Fitting a Minibinder to a Pyrroline-5-Carboxylate Reductase Domain

How does a small protein grip a surface that mixes greasy side chains, charges and backbone groups? Covering hydrocarbon pays, but every polar group taken from water needs a new partner. We face this problem on a Chryseobacterium protein containing a pyrroline-5-carboxylate reductase catalytic N-terminal domain. All structures and binding effects here are computed, and none is measured.

The target: MIENAVKQSDVIIIATPPTAILEIIEKMGDVSGKVIIDATNSIGKNPEPYQTVYHVLSDKTDAEIVKCFNTTGFENMLNPIYNGEAIDMFMAGESEEAKAIALQLSTDAGFGSCIDFGKSDKVELLEKFALSWINLAIMQGHGRNLAFKVVRR

The starting binder, 69 residues with no dependable modelled pose: MSDYEAENRRSLREALSGRGEAGRFRRADGIRVVLIPYSDDPEYREEGRALYRALVRRAEREAEREARR

Co-folded model of the target and the binder:
């Protein structure tokens, strides 16, 4: 039962279709003091009138919210290492507490970092960034063993 | 990396990928994590896989529209 699982958890990752979010919020029950990670992408259909699940969660709950884990395909989640180097994960949102958790989980999973995209006004940009991966890997036919890493000099 | 740390990493990766039976994961520091899939979609019973498939289906539809140009 979702409510009992949520009650026994500190961090909740939402990986449902975006349009199910209102039902999920109701089933989760009390999320005070918890961190919620929005791993969804509202591409093609969004939870009207909200543009993204992040915005629904921010408006409807008192949890600490971050968007993360939405920017790459399952192959890269299973193995984020390319040629001996870890690729990056990305996040956006208003909560520094939630961002710290997203970074910890990204590091636990073996990503090189979890790069901060900015605040809530960058959440839709981060979904467009995820769409850019889909465009390259799928639409332009480059293949799913493709990923993003921020390189610096 | 200890066997414990390697197993935790594998479990977390499987949860995040939507390919495992991840529902709950506990970090070594005691933080408890749950992943919530949408259970009404048979593909979604595999935790997050339906989200991924929805993104792929959208990308395929976008490619079809662009091909008509």
């Amino acid at each position: 039962m979702i409510e009992n699982a949520v009650k026994q958890s500190d961090v909740i990752i939402i990986a449902t279709p975006p349009t199910a979010i209102l039902e999920i919020i109701e089933k989760m029950g009390d999320v005070s003091g918890k961190v919620i990670i929005d791993a969804t992408n509202s591409i093609g259909k969004n939870p009207e009138p909200y543009q993204t699940v992040y915005h629904v969660l921010s408006d409807k709950t008192d949890a600490e919210i971050v968007k993360c884990f939405n920017t790459t395909g399952f192959e890269n989640m299973l193995n984020p290492i390319y040629n001996g180097e870890a690729i990056d994960m990305f996040m956006a949102g208003e909560s520094e507490e939630a961002k710290a958790i997203a970074l910890q989980l990204s590091t636990d999973a073996g990503f090189g970092s979890c790069i901060d995209f900015g605040k809530s006004d960058k959440v839709e940009l981060l979904e467009k960034f995820a769409l850019s991966w889909i465009n390259l890997a799928i639409m332009q036919g480059h293949g799913r063993n493709l990923a993003f890493k921020v390189v610096r000099r | 990396m200890s066997d414990y740390e390697a197993e935790n990493r594998r479990s977390l990766r499987e949860a995040l990928s939507g390919r495992g039976e991840a529902g709950r994961f506990r970090r070594a520091d005691g933080i408890r994590v749950v992943l919530i899939p949408y259970s009404d979609d048979p593909e979604y019973r595999e935790e997050g896989r339906a989200l991924y498939r929805a993104l792929v289906r959208r990308a395929e539809r976008e490619a079809e529209r662009e091909a008509r140009r």

Each substitution changes the binder, and each candidate is compared with the parent sequence, the best design so far.

With glutamine in place of Arg69, does the binder hold the target any differently? Yes, it is predicted to hold better, and this becomes the parent sequence. A credible pose appears, yet this last residue of the chain makes no lasting target contact, so contacts cannot explain the gain.

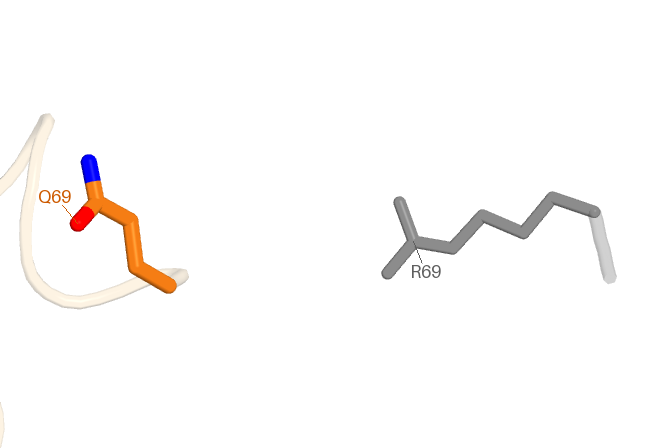
Glutamine in place of Arg69, with no target residue near; close-ups show old side chains gray, new ones orange and target residues blue. Throughout, dashed lines are the polar contacts of just the one model drawn; a bond that most other predictions lack is treated as absent in the text.

Does glutamate in place of Tyr38, with phenylalanine in place of Arg57, weaken binding? No, predicted binding looks unaffected, and the parent sequence stays. Either residue at 38, on the binder's second strand, only grazes target Thr16 and Pro17. Position 57, on its second helix, loses a hydrogen bond to the backbone of target Ala109, apparently dispensable here.

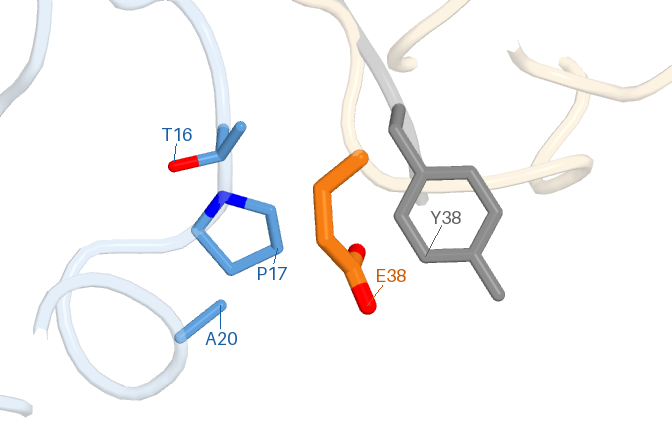
Glutamate in place of Tyr38, with target Thr16, Pro17 and Ala20.

Is a candidate with glutamine in place of Arg24 and phenylalanine in place of Ala54 a stronger or weaker binder? Weaker, by prediction, and we drop it. No reliable pose remains. In the parent sequence, first-strand Arg24 touches target Ala5 and hydrogen-bonds to Gln8, while helical Ala54 sits against target Met77. Shortening the one or enlarging the other could be responsible.

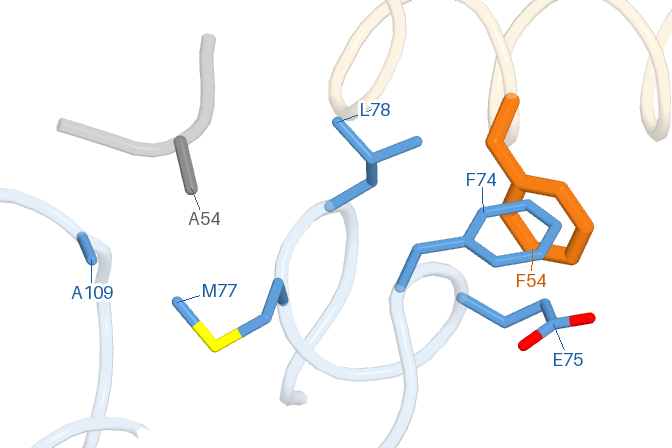
Phenylalanine in place of Ala54, with target Phe74, Met77, Leu78 and Ala109.

How do arginine in place of Phe25 and isoleucine in place of Leu55 affect recognition? Modelled recognition suffers, so neither stays. Both original residues lie against target Leu105, and Leu55 also meets Phe69; the candidate has no dependable pose. Charge may suit this greasy patch poorly, or isoleucine's branching may disturb the helix.

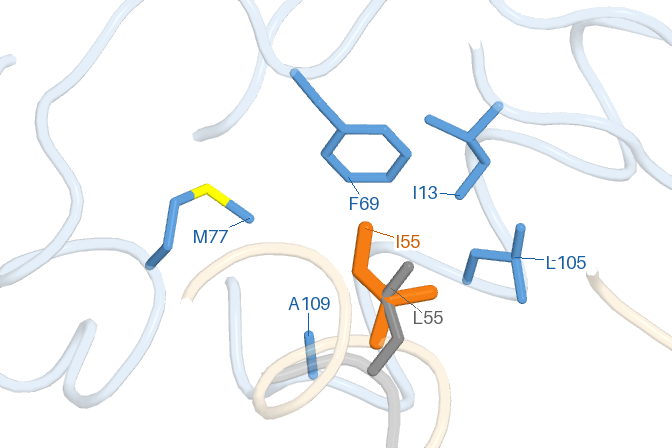
Isoleucine in place of Leu55, with target Phe69, Met77 and Leu105.

Is binding enhanced by histidine in place of Asp29 and lysine in place of Arg57? No, it is predicted to diminish, and we discard both. The pose becomes uncertain. Loop residue Asp29 only brushes target Gln104, and losing Arg57's hydrogen bond was tolerated earlier, so contacts explain little.

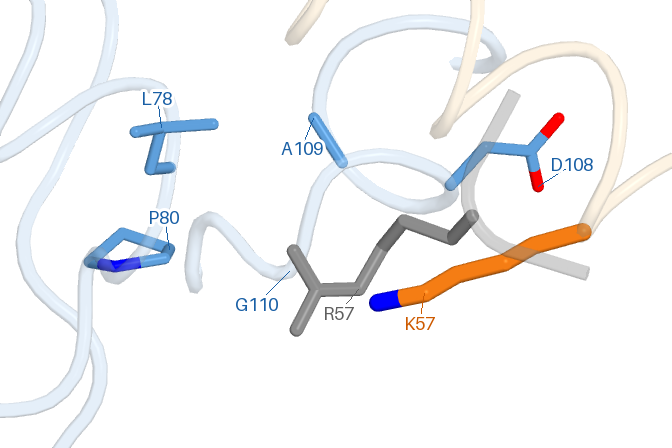
Lysine in place of Arg57, with target Leu78, Asp108 and Ala109.

Does leucine in place of Gly20 damage the interface? No, it likely benefits predicted binding, and we adopt it. Neither residue steadily touches the target at this stage. Leucine may stiffen the first strand where glycine leaves it flexible.

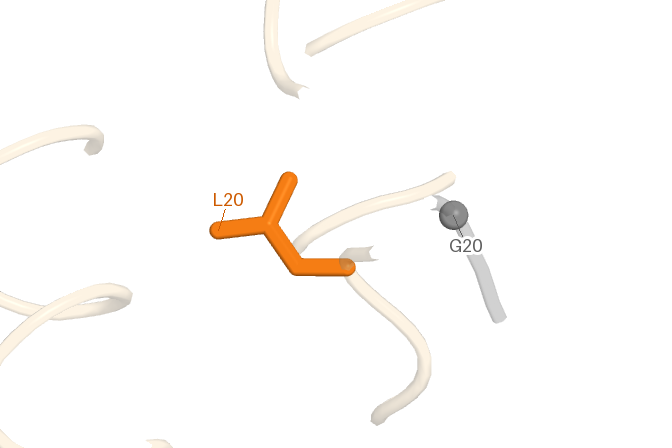
Leucine in place of Gly20, with no target residue near.

If we put serine in place of Arg58, does the hold change? Not really; the prediction is much as before, and arginine stays. Arginine rests against target Asp108, while serine also reaches Ala109 and hydrogen-bonds to Asp108's backbone. Binder Arg53 meanwhile leaves target Leu78, perhaps offsetting the gain.

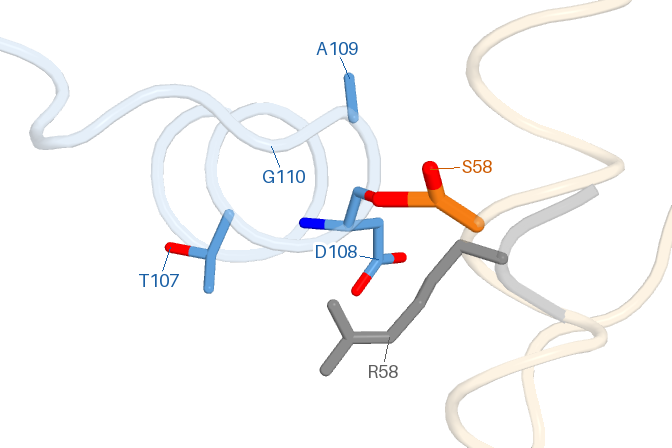
Serine in place of Arg58, with target Asp108 and Ala109.

Does leucine in place of Ile31, with glutamine in place of Glu47, weaken binding? No, it is predicted to strengthen it, and both carry forward. Second-strand Leu31 settles against target Asp10, Val11 and Ile101, which isoleucine only skims. Helical Gln47 gives up a salt bridge to target Arg144, but keeps its hold on Phe74, touches Gly73 and adds a hydrogen bond to Thr72's backbone. An amide can donate to a backbone carbonyl, as a carboxylate cannot, though either substitution could deserve the credit.

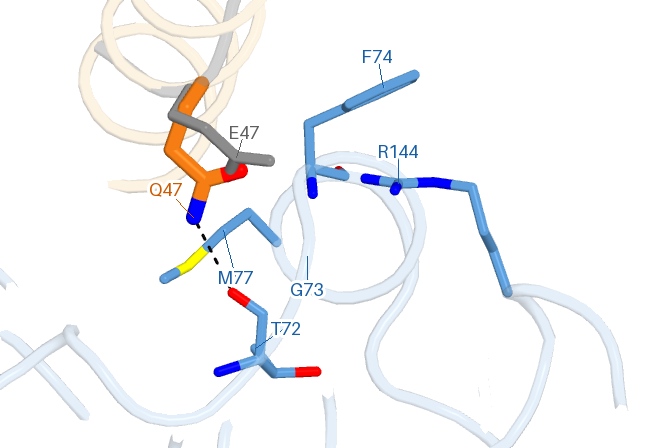
Glutamine in place of Glu47, with target Thr72, Gly73, Phe74 and Arg144.

Stronger or weaker, with tyrosine in place of Ile36 and methionine in place of Arg57? Weaker in the model, so we keep neither. Tyrosine preserves the second strand's backbone pairing with target Ile13 and Ala15, gains Val6 and hydrogen-bonds to Ile2's backbone, but abandons Ile24 and Met28. The ring may fit this hydrophobic pocket poorly, although Met57 also loses hold of target Ala109.

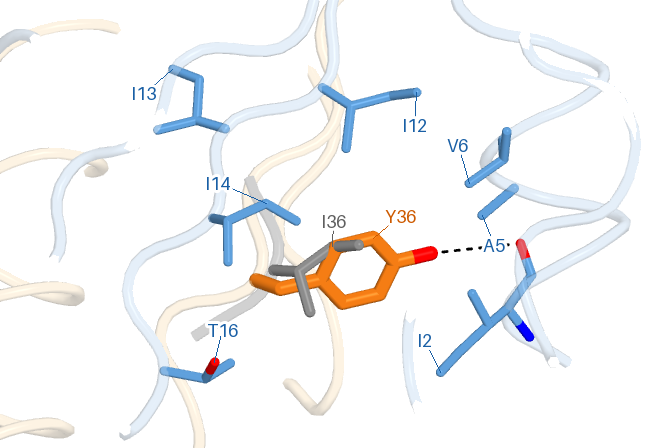
Tyrosine in place of Ile36, with target Ile2, Val6 and Ile12.

What do tryptophan in place of Ala50 and leucine in place of Arg57 do to recognition? It is predicted to suffer, and the parent sequence stands. Tryptophan covers the same target Phe74 and Leu78 as alanine, while Leu57 loses target Ala109. Binder Glu46 leaves target Phe74 and binder Gln47 leaves target Thr72 and Gly73, suggesting that the bulk displaces the helix.

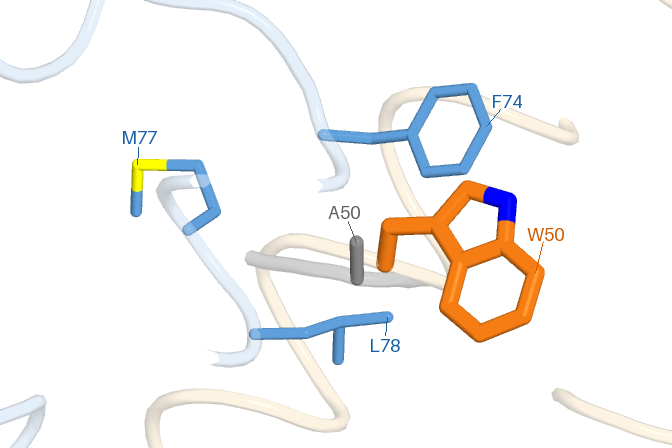
Tryptophan in place of Ala50, with target Phe74, Met77 and Leu78.

Is binding enhanced by phenylalanine in place of Asp29 and methionine in place of Ile36? No, predicted binding falls sharply, and we drop both. With no trustworthy pose, Ile36's packing and backbone pairing are in doubt. Both positions have appeared in earlier setbacks, always with another substitution, so we cannot divide the blame.

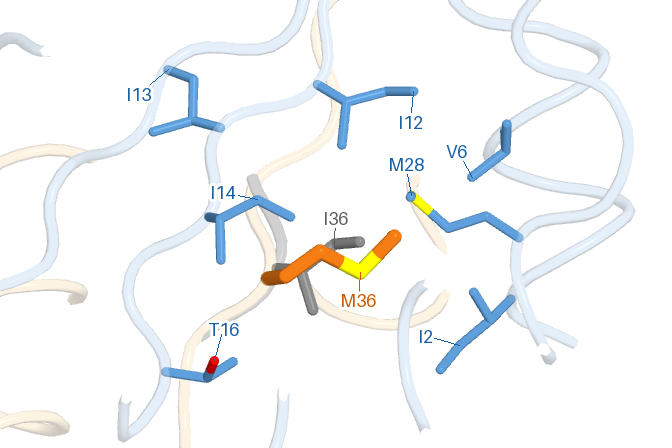
Methionine in place of Ile36, with target Ile2, Ile12 and Met28.

Can you tell whether arginine in place of Leu51 damages the interface? Yes, predicted binding likely suffers badly, and leucine stays. From the second helix, leucine nestles against target Phe69 and Met77. Arginine meets Phe74 instead, the pose shifts, and binder Tyr38 and Tyr44 leave target Thr16. This lone substitution suggests that the patch resists a long, charged side chain.

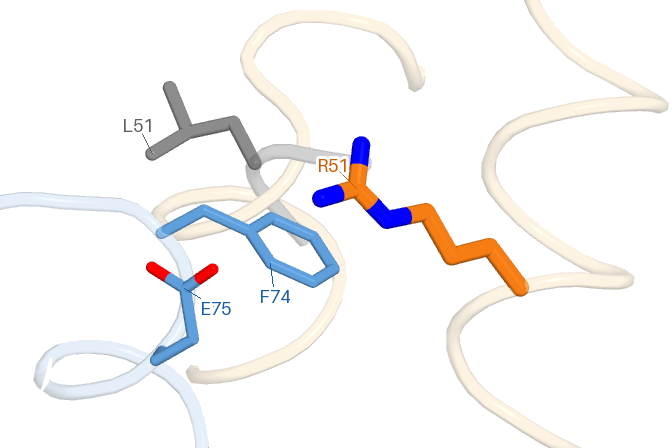
Arginine in place of Leu51, with target Phe74 and Glu75.

With serine in place of Asp40, does the binder hold any differently? Not in the prediction, so we keep aspartate. Neither makes steady target contact from this loop.

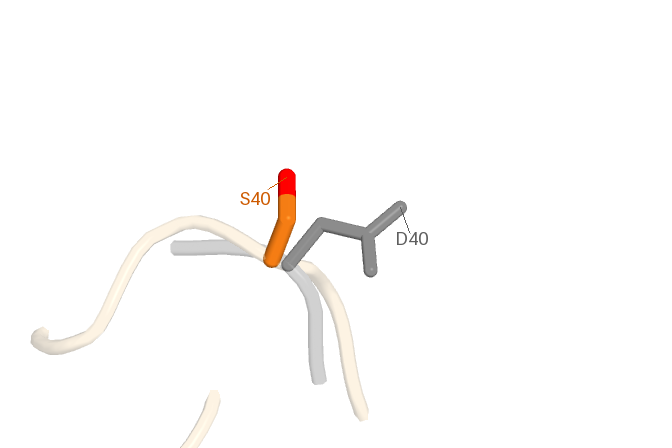
Serine in place of Asp40, with no target residue near.

Do isoleucines in place of Pro37 and Tyr44 weaken binding? No, they are predicted to strengthen it, and both stay. Position 37 still just brushes target Ala15 and Thr16. Helical Ile44 keeps target Thr16 and Pro17 but loses tyrosine's hydrogen bond to Lys45. Binder Phe25 leaves target Leu105, while binder Ala50, Leu51 and Leu55 gain target Met77, Ile13 and Asp108 respectively, so the helix may seat better.

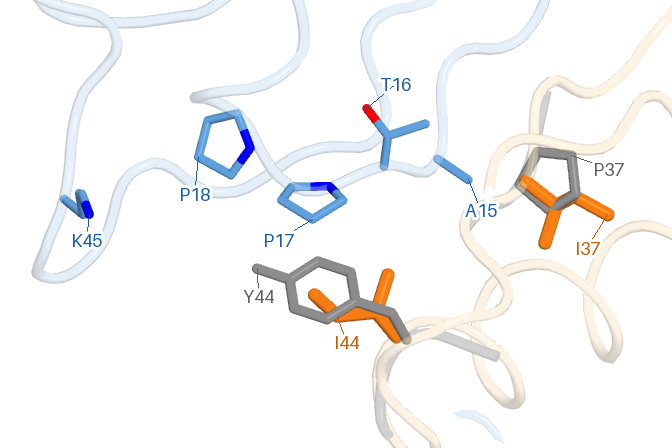
Isoleucines in place of Pro37 and Tyr44, with target Ala15, Thr16, Pro17 and Lys45.

Is the binder stronger or weaker with leucine in place of Ile37 and histidine in place of Arg58? Stronger, as modelled, and we adopt both. Position 37's contacts are unchanged. Histidine adds hydrogen bonds to target Asp108's side chain and backbone, though binder Leu55 loses that residue. These bonds plausibly help, but histidine is never tested alone.

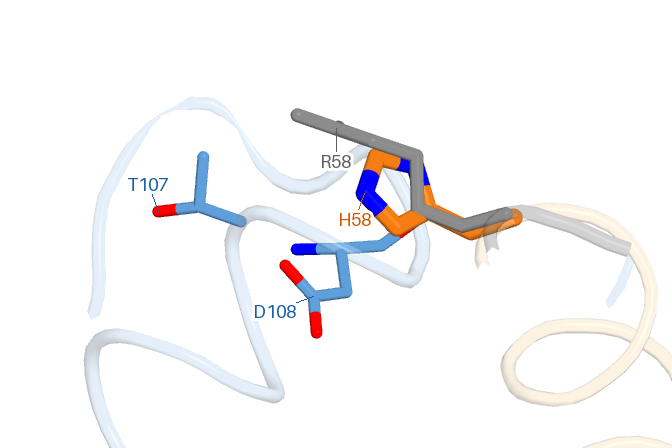
Histidine in place of Arg58, with target Thr107 and Asp108.

How do alanine in place of Glu5 and leucine in place of Arg49 affect recognition? Predicted recognition looks essentially the same, and neither is kept. Neither helical position steadily engages the target, before or after. Binder Leu20 and Tyr38 gain target Glu23 and Ala20 respectively, without evident benefit.

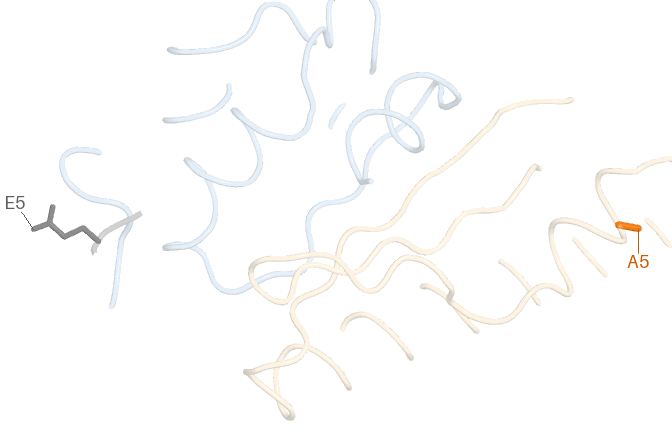
Alanine in place of Glu5, with no target residue near.

Is binding enhanced by tryptophan in place of Val34 and leucine in place of Tyr38? No, it is predicted to diminish, and we decline both. Tryptophan keeps the strand pairing and trades target Ser9 for Ile2 and Ala5, but binder Ile36 loses target Ile2 and Ile24, suggesting crowding despite new contacts elsewhere. Leu38 also loosens from target Thr16 and Pro17.

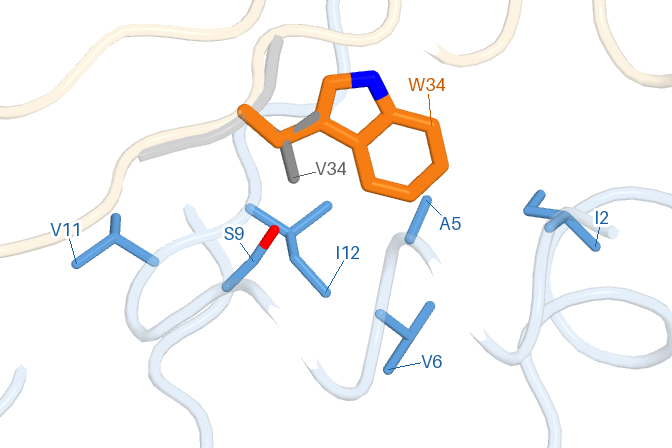
Tryptophan in place of Val34, with target Ile2, Ala5, Val6 and Ile12.

The best design carries Leu20, Leu31, Leu37, Ile44, Gln47, His58 and Gln69. It is predicted to bind far better than the start, with a confidently modelled interface: MSDYEAENRRSLREALSGRLEAGRFRRADGLRVVLILYSDDPEIREQGRALYRALVRHAEREAEREARQ

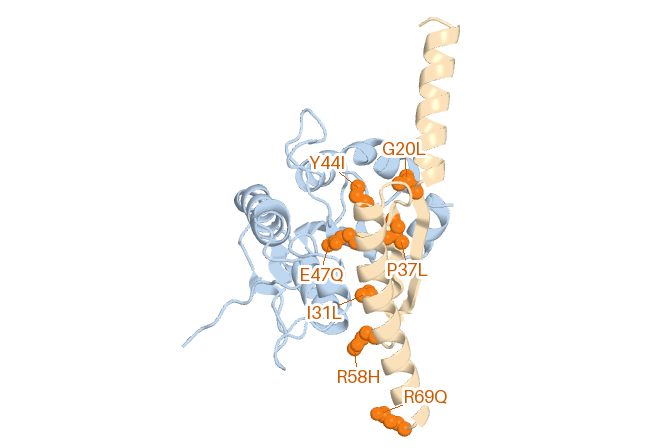
The final complex, target pale blue and binder pale orange, with substituted side chains as orange spheres.

What, then, does this target want? The predictions favor a binder strand, through Arg32, Val34 and Ile36, paired backbone to backbone with the target's stretch from Asp10 to Ala15. They favor aliphatic side chains at binder positions 31, 34 and 36, and at 20, where leucine ultimately meets target Ile2, Thr16 and Ile24. On the binder's second helix, they favor isoleucine at 44, small alanines at 50 and 54, and leucines at 51 and 55, with Leu51 against target Phe69 and Met77. Polar partners complete the rim: binder Gln47 for the target backbone at Thr72 and Phe74, binder His58 for target Asp108, and binder Arg24 for target Gln8.

Above all, the predictions argue against arginine at binder position 51. Less certainly, since these substitutions came in pairs, they discourage large rings at 34, 36, 50 and 54, and replacing Asp29.